The target is the group 2 truncated hemoglobin GlbO from Actinomycetota.

Target sequence: MPSDPNSFYDAVGGADTFHRIVSRFYEQVADDEILRPLYPDDDMEGAETRLRMFLEQYWGGPRTYSDQRGHPRLRMRHNPFRIGPLERDAWLRCMHTAVAEIDGSTLDDEHRKALLDYLEMAAQSMMNSPF

Starting nanobody, numbered sequentially along the chain: EVQLVESGGGLVQAGGSLRLSCAASGFTSIIHLTTWYRQAPGKEREWVAAITFGNITNYADSVKGRFTISRDNSKNTVYLQMNSLKPEDTAVYYCNVMSLGYFDDPLDYWGQGTQVTVSS

Folding the sequences together gives this model.
Amino acid sequence: MPSDPNSFYDAVGGADTFHRIVSRFYEQVADDEILRPLYPDDDMEGAETRLRMFLEQYWGGPRTYSDQRGHPRLRMRHNPFRIGPLERDAWLRCMHTAVAEIDGSTLDDEHRKALLDYLEMAAQSMMNSPF
Amino acid sequence: EVQLVESGGGLVQAGGSLRLSCAASGFTSIIHLTTWYRQAPGKEREWVAAITFGNITNYADSVKGRFTISRDNSKNTVYLQMNSLKPEDTAVYYCNVMSLGYFDDPLDYWGQGTQVTVSS
Repeated sequence: MPSDPNSFYDAVGGADTFHRIVSRFYEQVADDEILRPLYPDDDMEGAETRLRMFLEQYWGGPRTYSDQRGHPRLRMRHNPFRIGPLERDAWLRCMHTAVAEIDGSTLDDEHRKALLDYLEMAAQSMMNSPF
Repeated sequence: EVQLVESGGGLVQAGGSLRLSCAASGFTSIIHLTTWYRQAPGKEREWVAAITFGNITNYADSVKGRFTISRDNSKNTVYLQMNSLKPEDTAVYYCNVMSLGYFDDPLDYWGQGTQVTVSS
């Protein structure tokens, strides 16, 4: 039955796939002249973990991100950086490269399209945030 | 400012229904994920249900089949329809929204909560 509500995360290989995508993404960020300055010098592992847990939760995996933050308080953070098309495109380039390394037996065409469509929307939504 | 306002809570007898609303205002970017949590007195906060921008829904086993989460794109509002309520559903229900607003740290916002009380 195609109606299994947990199917995306599990269907694409679960934790292993998200670990591979996010790890490969951050390997590229470390050497990217456009993206690297937008990330903390001393907390790249934290940034990687937060993104991975967010994506896992988004796609129906473990809810670790929300559970570990465990703070039902309004959180406000002002973004000190302007994010424009150059940064968006660099972010997407790194994500596209990382997703491409997952073969079709693990990430089939339908799920790959869904994942890439989301990443495109996410990159667009981060650009020129009024926060 | 960004605000999340939950509403729709109240007192209801077991077997009854309530519809909670989570209305977001002040957002200028897309909300990626909306999640309902609940917390009963003296207990840890419990994940209940979530809906993505793409309308993928997930539910905790304890509410599956009884609760339905939905989104109204035009109103920037997420709903939790709660049917067949049981006394153990009694809790403060919180709305959480998340998006990738910063490259290094996803944004998340919480409402103040709405009380649901189910009497036996």

All structures and outcomes here are computed rather than measured, and real binding may differ.

In the first round, the Tyr102Leu variant's predicted grip on the target is no tighter or looser than before. The CDR3 tyrosine hydrogen-bonds to the backbone of target Arg77 and His78, whereas leucine lies against target Trp91, Ala123 and Met126. The trade looks even, and the starting design remains the incumbent.

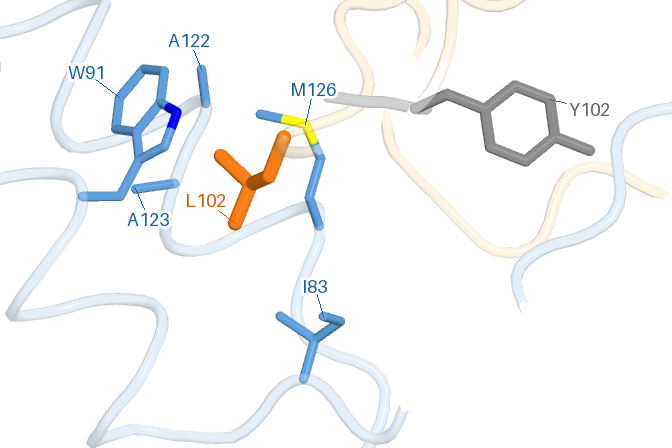
Tyr102Leu near target Trp91 and Met126, with the old binder overlaid on the new pose, the old side chain gray, the new orange and target residues blue. These views use one predicted model apiece and draw its polar contacts as dashes; some don't hold up in repeat predictions, and the text doesn't count them.

With Thr52Arg, the binder is expected to bind more strongly. Threonine in CDR2 simply rests on target Tyr58. Arginine keeps that contact and adds a hydrogen bond to the same residue's backbone, plausibly outweighing the loss of binder Asp108's salt bridges. This becomes the incumbent.

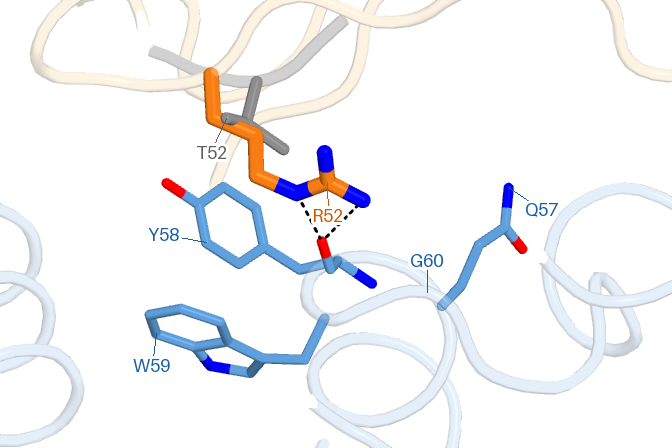
Thr52Arg beside target Gln57, Tyr58, Trp59 and Gly60.

Consider Arg52Lys/Leu100Glu: predicted affinity falls far below the incumbent's. The variant cannot be placed reliably, so there are no new contacts to read. Binder Leu100 had touched target Phe54 and Met126, where burying a carboxylate should be costly, but replacing Arg52 may also contribute.

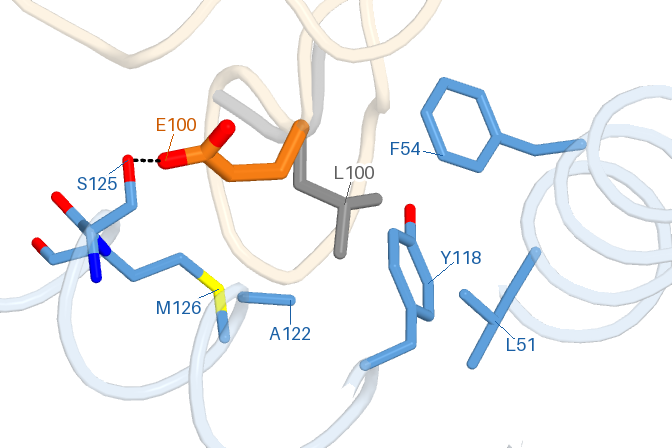
Leu100Glu with target Leu51, Phe54 and Met126.

The Ser99Arg/Phe103Leu variant's modelled grip is about the same as before. In CDR3, Ser99 only grazes target Phe54, while arginine reaches the backbone of target Ser125. Leu103 keeps target Leu38, Tyr39 and Ile83 but gives up the ring's contacts with Leu35, Trp91 and Met126. Gains may offset losses, and neither change is kept.

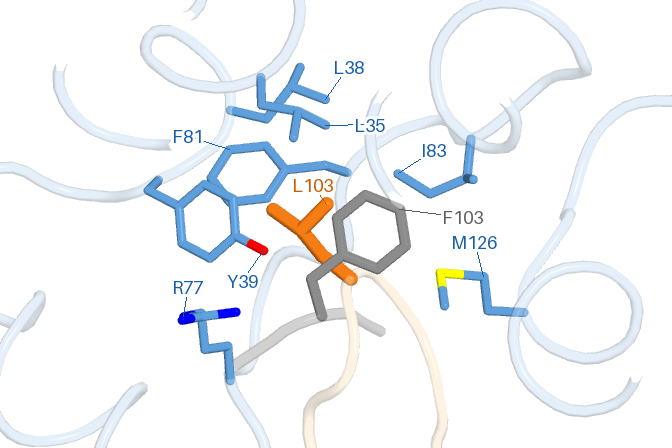
Phe103Leu among target Leu35, Leu38, Tyr39 and Ile83.

If the binder carries Tyr102Arg, it is predicted to bind about as strongly. Tyrosine runs along the target loop from Arg77 to Pro80, while arginine touches only Asn79. That packing seems to contribute little here, and the incumbent stands.

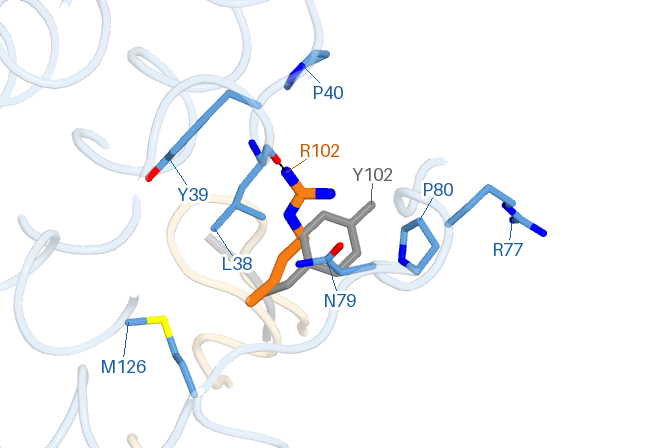
Tyr102Arg near target Arg77, Asn79 and Pro80.

Take Asp105Glu/Asp108Glu: computed affinity rises above the incumbent's. In CDR3, Asp105 pairs with target Arg69 and Arg75. The longer glutamate pairs with Arg50 and Arg69 and lies against Arg50 and Met76. Binder residue 108 keeps its contacts with target Tyr65 and Ser66. Extra reach at 105 is a plausible explanation, though the changes are not tested separately. Both go forward.

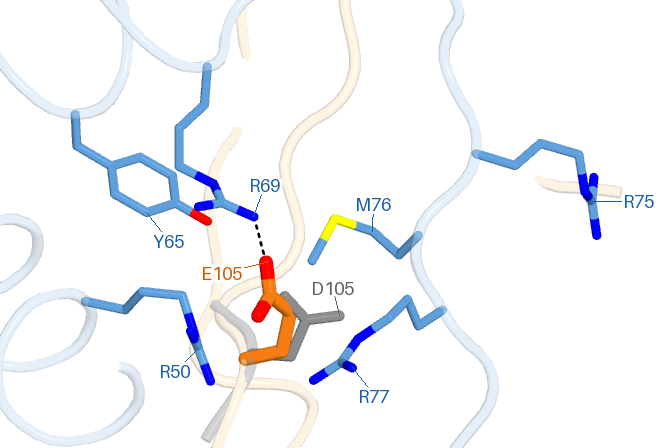
Asp105Glu among target Arg50, Arg69, Arg75 and Met76.

The His32Glu/Tyr109Thr variant's predicted hold is looser than before. His32 in CDR1 nestles among target Tyr58, Tyr118, Met121 and Ala122, hydrogen-bonding to Tyr118 and Ser125. Glutamate keeps the Tyr118 bond and adds one from its backbone to Tyr58, but loses Ser125 and some packing. Binder Thr109 meets target Leu74, where tyrosine had no lasting partner. An acid may suit the largely nonpolar surroundings of 32 poorly, but either change could be responsible, and both are dropped.

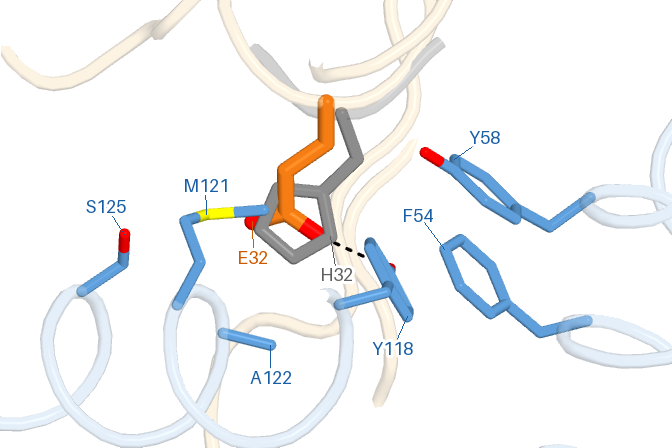
His32Glu beside target Tyr58, Tyr118, Met121 and Ser125.

With His32Arg/Tyr102Arg, the binder is expected to bind less strongly. Arg32 loses histidine's network and merely brushes target Tyr58, while binder Arg52 loses its hydrogen bond. Arg102 sits near the like charge of target Arg77. Tyr102Arg alone was neutral in an earlier incumbent, which points toward position 32, although repulsion may add to the cost. The incumbent stays.

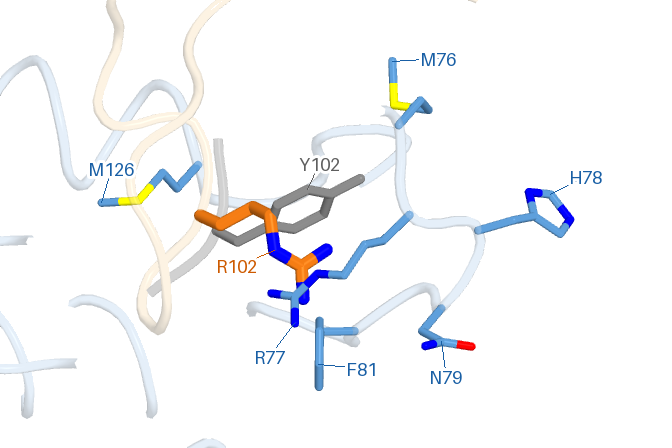
Tyr102Arg near target Arg77, His78 and Asn79.

Consider Ile30Leu: predicted affinity is neither raised nor lowered. This CDR1 side chain exchanges contact with target Ser125 for Met121, a helical turn away. The contacts appear interchangeable, and isoleucine stays.

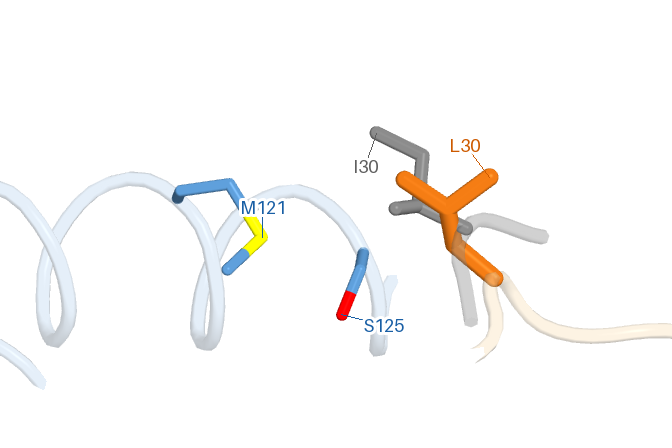
Ile30Leu with target Met121 and Ser125.

The Leu100Asp variant's modelled grip is far looser than before. Leucine sits against target Leu51, Phe54 and Met126. Aspartate abandons them to hydrogen-bond with Ser125, the pose shifts, and binder His32 loses its own bond to that serine. This round isolates position 100 and suggests that the hydrophobic patch tolerates an acid badly, consistent with the earlier glutamate. Leucine is retained.

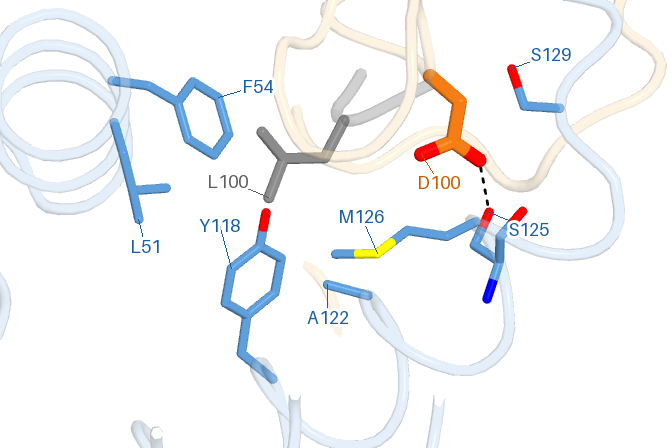
Leu100Asp with target Leu51, Phe54, Ser125 and Met126.

If the binder takes Met98Leu/Leu107Val, it is predicted to bind more strongly. Leu98 touches target Phe54, Gln57 and Tyr65 just as methionine did, and Val107 only skims Tyr65, where leucine had no stable contact. These local contacts explain little. The binder does resettle, however: its Tyr102 now bonds to the backbone of target Phe81, and its Asp104 to target Tyr39. That may be the benefit, and the pair joins the incumbent.

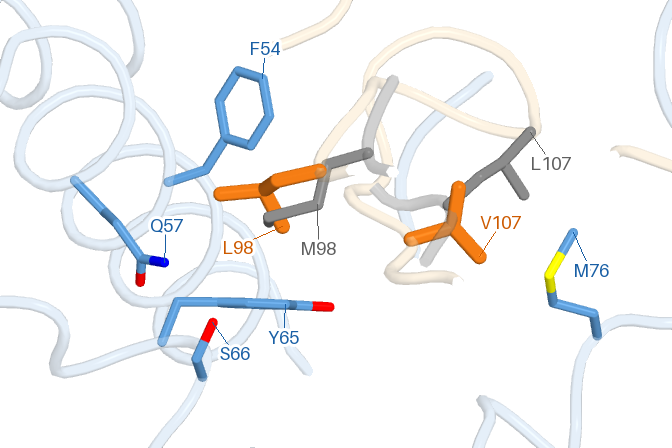
Met98Leu/Leu107Val near target Phe54, Gln57 and Tyr65.

Take Asn58Ser/Ser99Arg: computed affinity is lower than the incumbent's. Binder position 58 makes no lasting contact either way, and 99 still only grazes target Phe54. The cost may be indirect, since despite some gains elsewhere, binder Leu98 loses target Gln57 and binder Tyr102 loses target Met76 and Phe81. Neither change is kept.

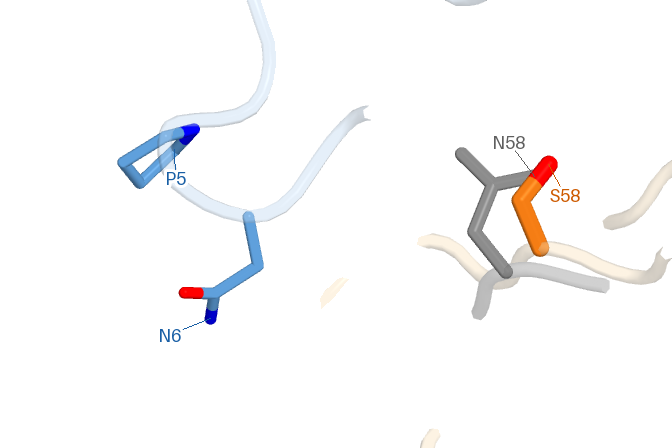
Asn58Ser with target Pro5 and Asn6.

The Pro106Ala/Glu108Asp variant's predicted hold is far looser than before. Pro106 in CDR3 fits against target Arg50, Phe54 and Tyr65, with its backbone bonded to Tyr65, whereas alanine retains only Phe54. Binder Asp108 swaps the hydrogen bond to target Ser66 for a salt bridge with Arg69, and the pose moves. Earlier incumbents tolerated Asp108, so I suspect the loss of proline's packing and rigidity, without being able to separate the two changes. Both are discarded.

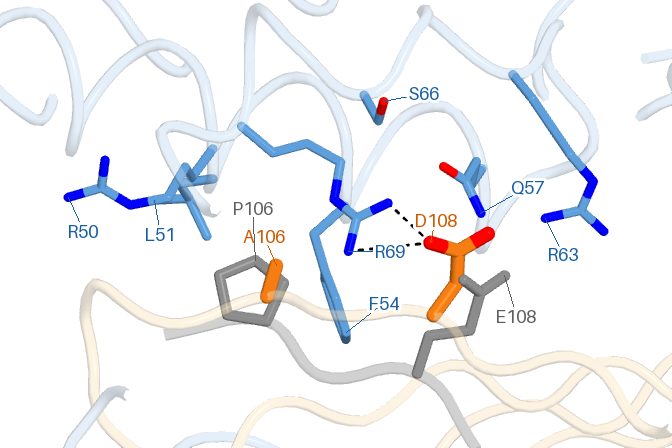
Pro106Ala/Glu108Asp with target Arg50, Phe54, Ser66 and Arg69.

With Leu98Met/Leu100Met, the binder is expected to bind less strongly. Residue 98 keeps its partners, while Met100 extends beyond target Phe54 to neighbors including Leu51, Trp91 and Met126. Yet binder Tyr102 loses target Met76 and Phe81, and binder Asp104 loses its packing against target Trp91. Broader contact at one position may come at the expense of the rest of CDR3. The incumbent stands.

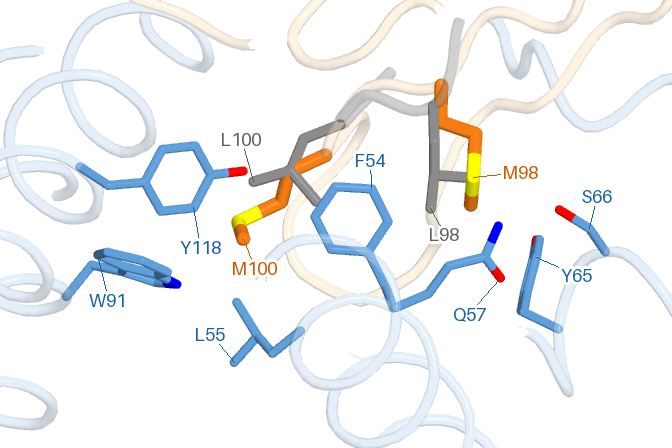
Leu98Met/Leu100Met among target Phe54, Gln57, Tyr65 and Trp91.

Consider Arg52Tyr: relative to the incumbent, predicted affinity is lowered. Tyrosine lies on target Tyr58 and Gly60, but lacks arginine's contact with Trp59 and its bond to the Tyr58 backbone. Threonine also lacked that bond, which supports its importance. Arginine stays.

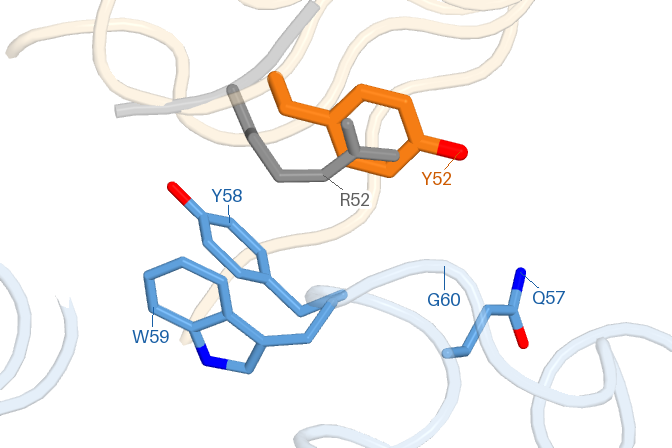
Arg52Tyr beside target Tyr58, Trp59 and Gly60.

The best design overall carries Thr52Arg/Met98Leu/Asp105Glu/Leu107Val/Asp108Glu. It is predicted to bind far better than the starting nanobody, and its interface is modelled with confidence.

Final sequence: EVQLVESGGGLVQAGGSLRLSCAASGFTSIIHLTTWYRQAPGKEREWVAAIRFGNITNYADSVKGRFTISRDNSKNTVYLQMNSLKPEDTAVYYCNVLSLGYFDEPVEYWGQGTQVTVSS

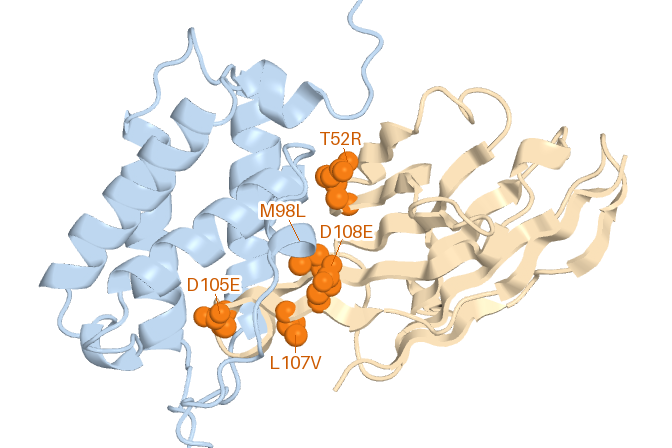
The final complex, with the target pale blue, the binder pale orange and side chains that differ from the start as orange spheres.

Against GlbO, the predictions favor a hydrophobic CDR3 center: Leu98, Leu100 and Pro106 around target Phe54, with Phe103 against target Leu38, Tyr39 and Trp91. Around this they favor long polar side chains, with Arg52 reaching the backbone of target Tyr58, Glu105 pairing with target Arg50, and Glu108 bonding to target Ser66. The glutamates earn their place only as a pair, as do Leu98 and Val107. Binder positions 30 and 102 tolerate the single changes tried, although Tyr102 later gains a hydrogen bond that seems worth preserving.

Above all, the predictions argue against an acid at binder position 100. They also disfavor tyrosine at 52 and, on the evidence of paired changes, alanine at 106, methionines at 98 and 100, and glutamate or arginine at 32, even though His32 is not among the final design's main contacts.